# Mutating a minibinder against a Vibrio DUF6985 protein

The target is a DUF6985 domain-containing protein from Vibrio.

Target sequence: MGLMMKIIDSVFGELTFDDYDWVNNIDISIFGKTTNIELVVQPNDDENSIFDEQRMAYDDFVNNKDKLIKDIELAVAKYYKEVLLNTGRAQVDDKEIPDLVEPLSLIFPMVLNAGETRVGLSFNADCDPEHGIGVLLKNGNIEEVSTEDIVL

Starting binder sequence: SEEEEKLKKLQNFLVKLILKNLDEIAKGTDPELVEKMKEALKNGDFPEFLEYAIEALEDAEEKGKASRKQKRLVRRVKYFREKEKEAN

Folding the sequences together gives this model.
């Protein structure tokens, strides 16, 4: 069936169910560019519930956006350079990084631990076109930067 | 316990989610893996069902046939598996 269920969440706004997750599109400003990316909120029960931890994660991300985005930019650039080094390729200058990565999705993963917030941000990256880059935030801090797999 | 009940509910949800989308998952993977999923379900072996679902979705991903939402699904099932192992 091609029907898509829609809701309006008090924090996320309008969301459409795509057979797996609640989705929409949002703008993110990162690496000096504003890009329209996928917003994903993952349910983990039969009622396709959105959890307070996911709403808290979104509010915290938005409220601390300027600092978090700068931290993410630095962490992504560092990871990008590590991939080049580990694969024997020439290094790039920090000012080149904005043209070599592209944000794809902001993800609010399913909630398994009460009170824990998680946010995923994924990127295409020229250093690893097959696997991309993922940044995982846990409780408002960068927990890990690796391939996109860690945030999907 | 409360944690055991929560994990059982999550298991049931993931099984239902995969079943709802099984036709789409089957398009990208080896039919034999899909048949193993069906056999596990018939036997009521939900952990085995989820293990074969991981295998099927990984096979689809290796072949370039997994959608982004299917990639998210396999990550969710793997995360559930890790949480289940920690509880035991």
């Amino acid at each position: 069936m091609g029907l898509m269920m829609k809701i309006i969440d008090s924090v996320f706004g309008e969301l459409t169910f795509d057979d797996y997750d609640w989705v929409n599109n949002i703008d993110i400003s990162i690496f000096g560019k504003t890009t329209n990316i996928e917003l994903v909120v993952q349910p983990n029960d039969d009622e396709n519930s959105i959890f307070d931890e996911q709403r808290m994660a979104y509010d915290d991300f938005v409220n601390n956006k300027d600092k978090l985005i700068k931290d993410i930019e630095l962490a992504v650039a560092k990871y990008y350079k590590e991939v080049l080094l580990n694969t024997g390729r020439a290094q790039v200058d920090d000012k080149e990084i904005p043209d070599l990565v592209e944000p794809l999705s902001l993800i609010f993963p399913m909630v398994l631990n009460a009170g824990e917030t998680r946010v995923g941000l994924s990127f295409n990256a020229d250093c690893d076109p097959e696997h991309g880059i993922g940044v995982l935030l846990k409780n408002g801090n960068i927990e890990e930067v690796s391939t996109e797999d860690i945030v999907l | 316990s409360e944690e055991e009940e929560k994990l059982k509910k999550l298991q049931n949800f993931l099984v239902k989610l995969i079943l709802k989308n099984l036709d789409e998952i089957a398009k990208g993977t080896d039919p034999e893996l899909v048949e193993k999923m069906k056999e596990a379900l018939k036997n009521g072996d939900f952990p085995e069902f989820l293990e074969y679902a991981i295998e099927a979705l990984e096979d689809a991903e290796e072949k370039g046939k997994a959608s982004r939402k299917q990639k998210r699904l396999v990550r969710r099932v793997k995360y559930f598996r890790e949480k289940e192992k920690e509880a035991n």

Every structure and outcome here is a computed prediction, with no measured affinity behind it.

## Round 1: R76I and K83Q

R76I with K83Q, both in binder helix 4, is computed to be strongly unfavorable against the starting design, which remains the parent. Binder R76 forms a salt bridge with target D21, hydrogen-bonds to the target backbone at Y20 and P43, and lies against Q42 and M110. Binder K83 rests on target L112. The mutant cannot be placed reliably, so its contacts are unknown, but isoleucine cannot supply arginine's polar interactions.

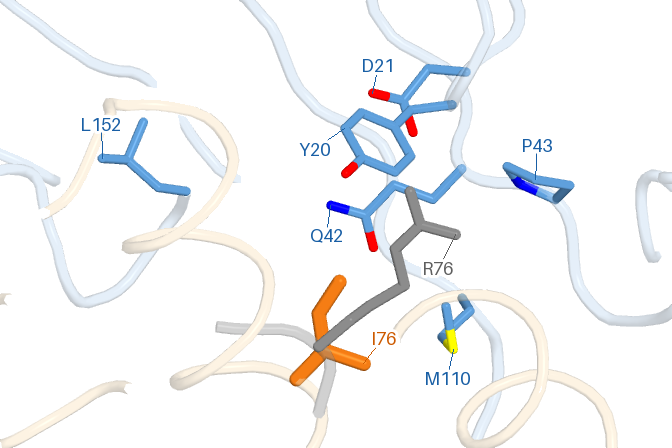
R76I near target Y20, D21 and P43, with the old side chain gray, the new one orange and target residues blue. Dashes in these pictures mark polar contacts in a single prediction; a bond that most other predictions lack is treated as absent in the text.

## Round 2: F13L and R68Q

The calculation strongly disfavors F13L with R68Q. In binder helix 1, F13 covers target loop residues P43, N44 and D45, while the smaller leucine misses N44. In helix 4, R68 pairs with target E148 and hydrogen-bonds to S105, whereas neutral glutamine only grazes E148 and L152. Either loss could matter, and neither mutation is kept.

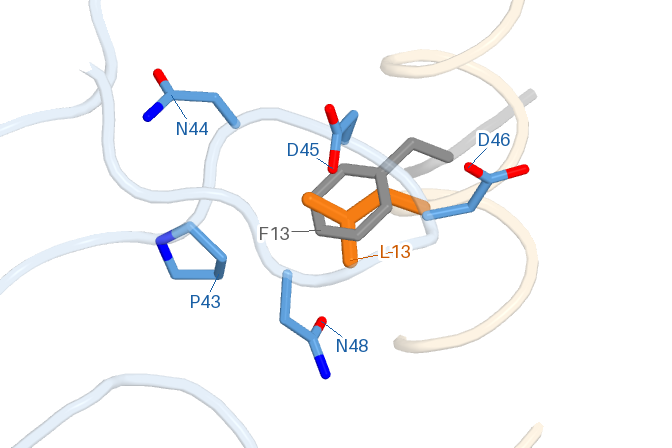
F13L beside target P43, N44 and D45.

## Round 3: K6E and R68D

K6E with R68D is also strongly disfavored, so the parent stands. Binder K6 lies against target L112 and hydrogen-bonds to its backbone, but glutamate hardly reaches it. Binder D68 has no stable contact. An acid probably suits the neighborhood of target E148 poorly, although the two charge reversals are not separated.

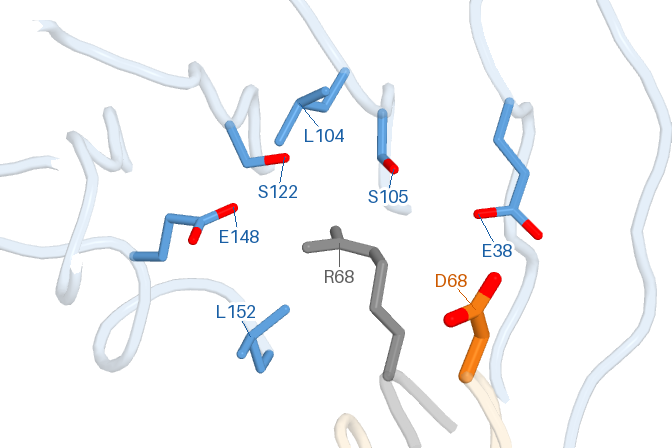
R68D near target E38, S105 and E148.

## Round 4: F13Q and N21R

F13Q with N21R is computed to be unfavorable and is dropped. Binder Q13 touches target P43, D45 and D46, but offers no aromatic face. Binder R21 stays against target Y20 while losing asparagine's hydrogen bond to the D19 backbone. New salt bridges, from binder K20 to target D19 and binder K69 to target D18, apparently do not compensate.

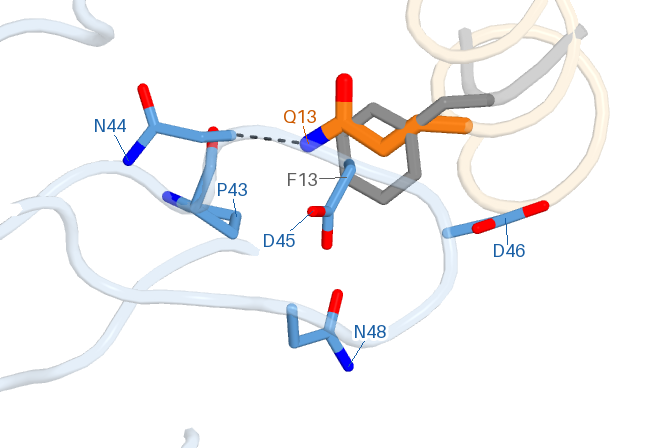
F13Q beside target P43, D45 and D46.

## Round 5: L73Y and Y79G

The calculation disfavors L73Y with Y79G by a wide margin, leaving the parent in place. Binder Y73 meets target Y20, as leucine does. Binder Y79 spans target M110, L112 and R118, whereas glycine only brushes L112. Removing the ring is a plausible cost, and glycine may also weaken helix 4, but the added bulk at position 73 could contribute.

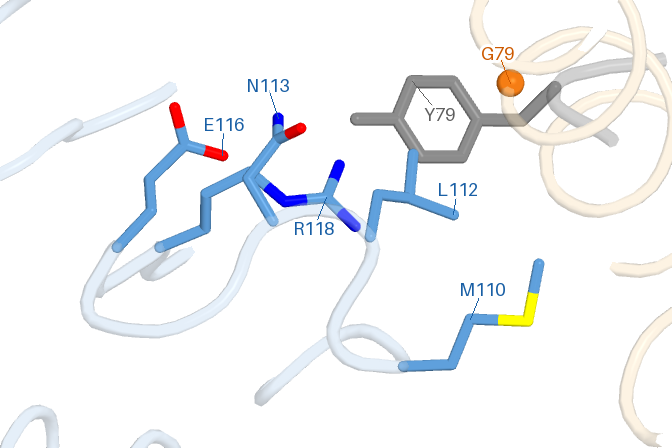
Y79G near target M110, L112 and R118.

## Round 6: K20E and L73S

Together, K20E and L73S are computed to be unfavorable and are not retained. Binder position 20 makes no lasting contact with either side chain. Binder S73 still touches target Y20, and binder Q70 joins it, but a small polar serine probably covers the ring less well than leucine. The added negative charge may also suit this acidic surface poorly.

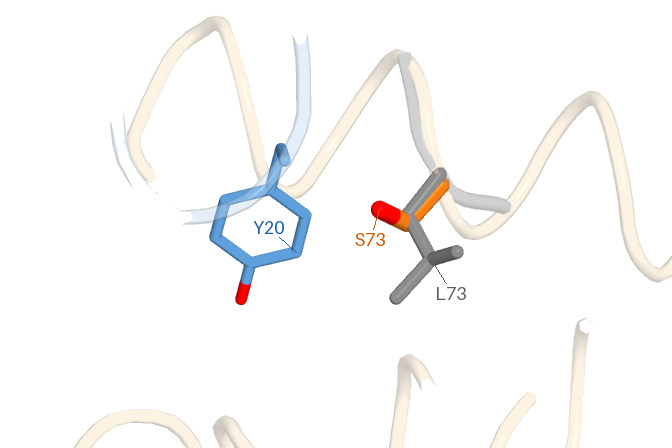
L73S beside target Y20.

## Round 7: L17W and K69F

L17W with K69F is strongly disfavored by the calculation and is set aside. In the parent, both binder residues lie against target Y20, and K69 also hydrogen-bonds to the backbone of target D18. Larger rings might crowd this site, but the mutant has no dependable modelled placement to confirm that.

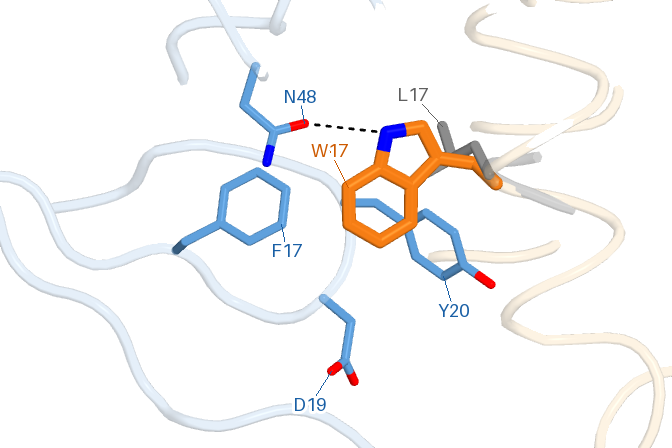
L17W near target F17, D19 and Y20.

## Round 8: L10D and F13H

The parent also stays after L10D with F13H, which is computed to be highly unfavorable. Binder L10 contacts target N44 and M110, a helical turn from binder F13. The mutant's position on the target is uncertain. Making this hydrophobic patch charged and polar may raise the cost of burying it.

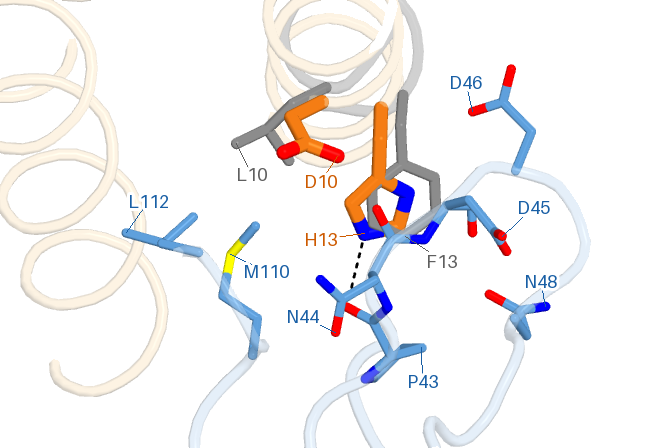
L10D and F13H near target P43, N44, D45 and M110.

## Round 9: L17Q and R76Q

The calculation strongly disfavors L17Q with R76Q, and both are discarded. Binder Q17 trades contact with target Y20 for a hydrogen bond to the D19 backbone. Binder Q76 hydrogen-bonds to target Q42 and still touches M110, but loses the D21 salt bridge and arginine's backbone bonds. Neutral hydrogen bonding seems a poor substitute for that charged network, though the change at position 17 may share the cost.

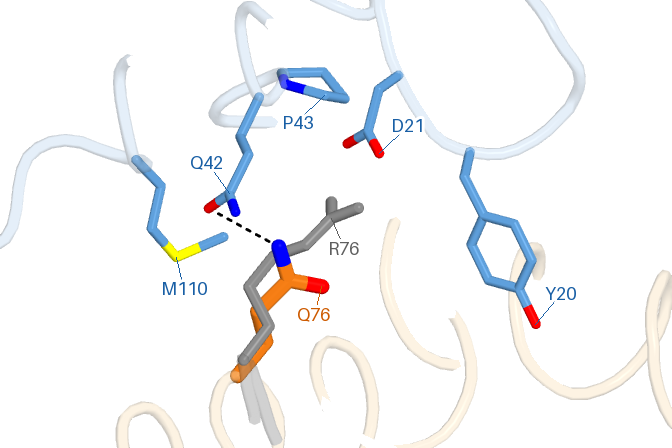
R76Q among target D21, Q42 and M110.

## Round 10: R76I and Y79K

Paired with Y79K, R76I is again computed to be strongly unfavorable, and the parent is unchanged. Binder I76 keeps the packing against target Q42 and M110 without the polar bonds. Binder K79 gives up tyrosine's packing and brings a positive charge close to target R118. Repulsion there may compound the loss of the arginine.

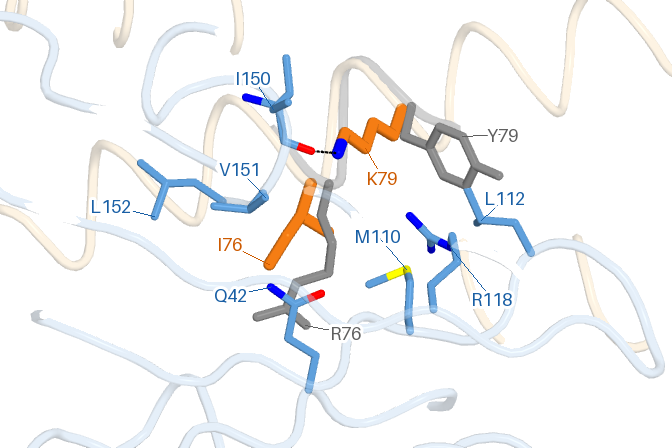
R76I and Y79K near target Q42, M110, L112 and R118.

## Round 11: K6A and L10N

K6A with L10N is computed to be favorable, and this design becomes the parent. Binder A6 loses lysine's hold on target L112, and binder N10 only skims target N44 and L112. Binder Y79 also loses contact with target M110. The contacts do not explain the gain, but they suggest that those of K6 and L10 are dispensable.

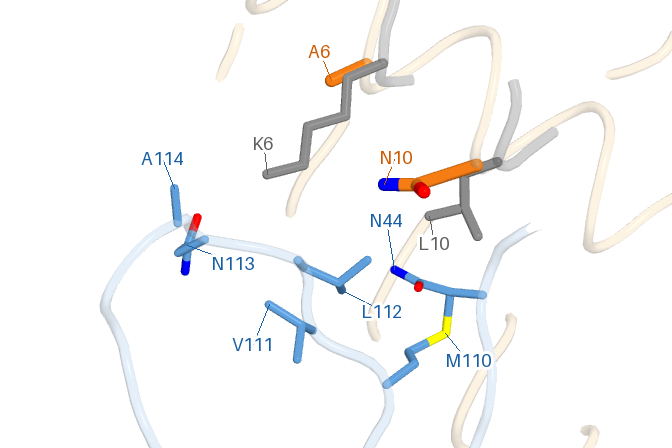
K6A and L10N near target N44, M110 and L112.

## Round 12: L17F and N21D

Against the new parent, L17F with N21D is strongly disfavored and is dropped. The binder's new phenylalanine reaches target F17 and P43 as well as Y20. Binder D21 hydrogen-bonds to target Y20 instead of the D19 backbone. Aspartate lacks asparagine's donor group and brings negative charge to an acidic loop, which may outweigh the extra packing, or the ring itself may fit poorly.

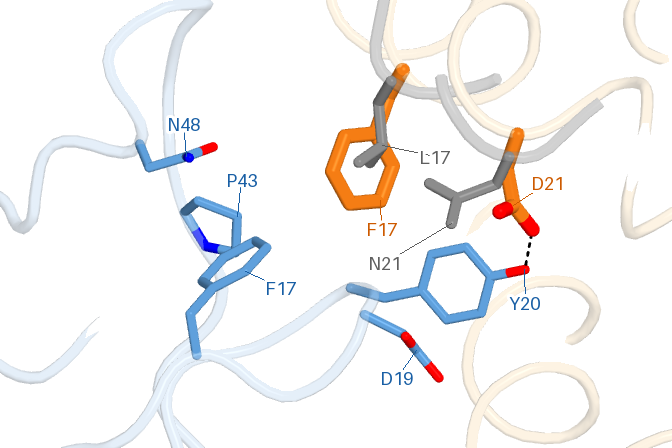
L17F and N21D near target F17, D19, Y20 and P43.

## Round 13: E24D and R75K

E24D with R75K is computed to be strongly unfavorable, so neither is adopted. Binder position 24 has no stable contact before or after. Binder K75 still lies against target D149 and L152 but lacks arginine's salt bridge to D149, and binder R68 loses its hydrogen bonds to target S105 and S122. Arginine's reach and geometry may matter here beyond its charge.

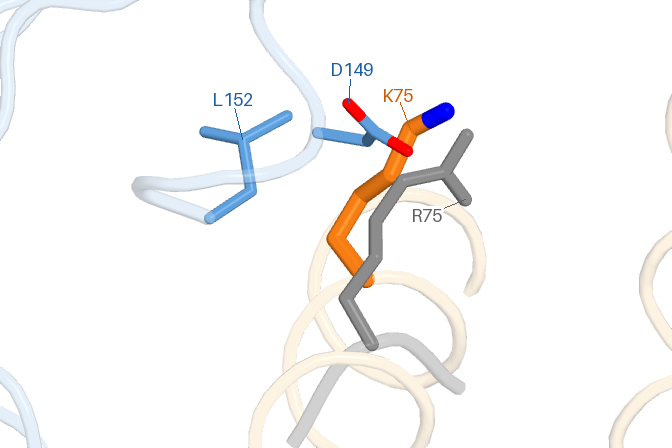
R75K beside target D149 and L152.

## Round 14: N21L and R68V

The calculation disfavors N21L with R68V, and the parent holds. Binder L21 touches target Y20 but cannot hydrogen-bond to the D19 backbone. In this parent, binder R68 forms salt bridges with target E38 and E148 and hydrogen bonds with S105 and S122, all lost with valine. The binder also shifts, and its R72 separates from target D21 and E38, suggesting that the replaced residues help to position it.

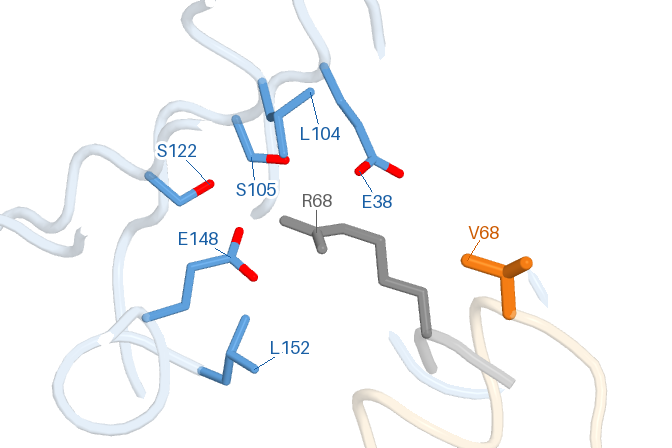
R68V near target E38, S105, S122 and E148.

## Round 15: E24D and E82N

E24D with E82N is favored by the calculation, and both pass into the parent. Binder D24 just brushes target Y20, while position 82 still has no persistent contact. Binder F13 gains target D46 and M110, and binder L17 loses target Y20. The benefit may be indirect, through repacking or reduced negative charge, and neither mutation can be credited alone. Since E24D is tolerated here, R75K is the likelier problem in round 13.

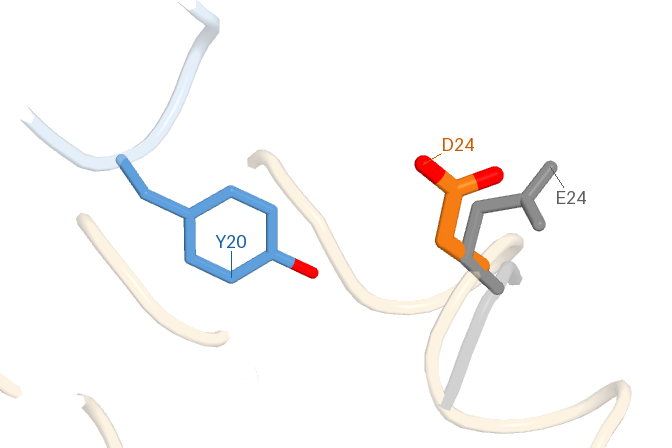
E24D near target Y20.

## Round 16: F13Y and F80M

F13Y with F80M is computed to be highly unfavorable and is not kept. Binder Y13 gains a hydrogen bond to target N48 but loses D46 and M110. Binder M80 lacks phenylalanine's faint contact with target L112, and binder L14 and K83 release target M110 and L112, respectively. The hydroxyl may redirect the ring, or methionine may alter the binder's own packing.

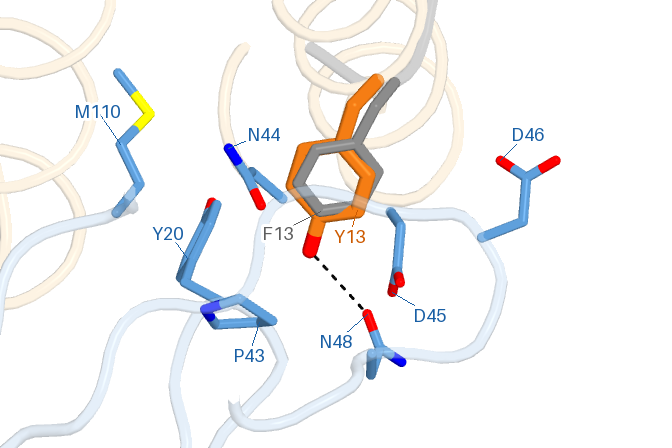
F13Y near target P43, D46, N48 and M110.

## The design with K6A, L10N, E24D and E82N

The best design overall comes from round 15. It is favored over the start, and its interface is predicted with confidence.

Final binder sequence: SEEEEALKKNQNFLVKLILKNLDDIAKGTDPELVEKMKEALKNGDFPEFLEYAIEALEDAEEKGKASRKQKRLVRRVKYFRNKEKEAN

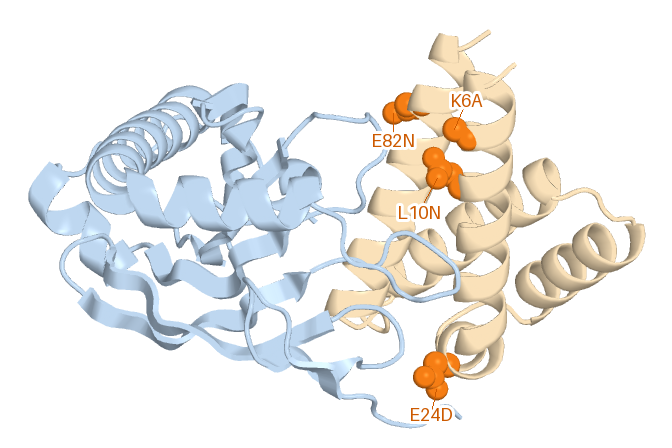
The final complex, with the target pale blue, the binder pale orange and side chains that differ from the start as orange spheres.

## What this target wants from a binder

The predictions favor arginines along binder helix 4 facing the target's acids: R68 at E148, R72 at D21 and E38, R75 at D149, and R76 at D21. Every design replacing R68, R75 or R76 is disfavored, even with lysine at 75. The case for R72 rests on contacts alone, and because all mutations come in pairs, each positional preference is an inference.

Around these charges, the calculation favors binder F13 on the target loop from P43 to D46, binder Y79 against target L112 and R118, and leucines at binder positions 17 and 73 near target Y20. Binder N21 and K69 supply hydrogen-bond donors to the target backbone at D19 and D18. Binder positions 6, 10, 24 and 82 have room for change, although designs with acids at 6 or 10 fare poorly.

The predictions argue against acids facing the target's acidic patches, lysine beside target R118, larger rings around target Y20, and giving up an arginine salt bridge or the phenylalanine packing for a new hydrogen bond.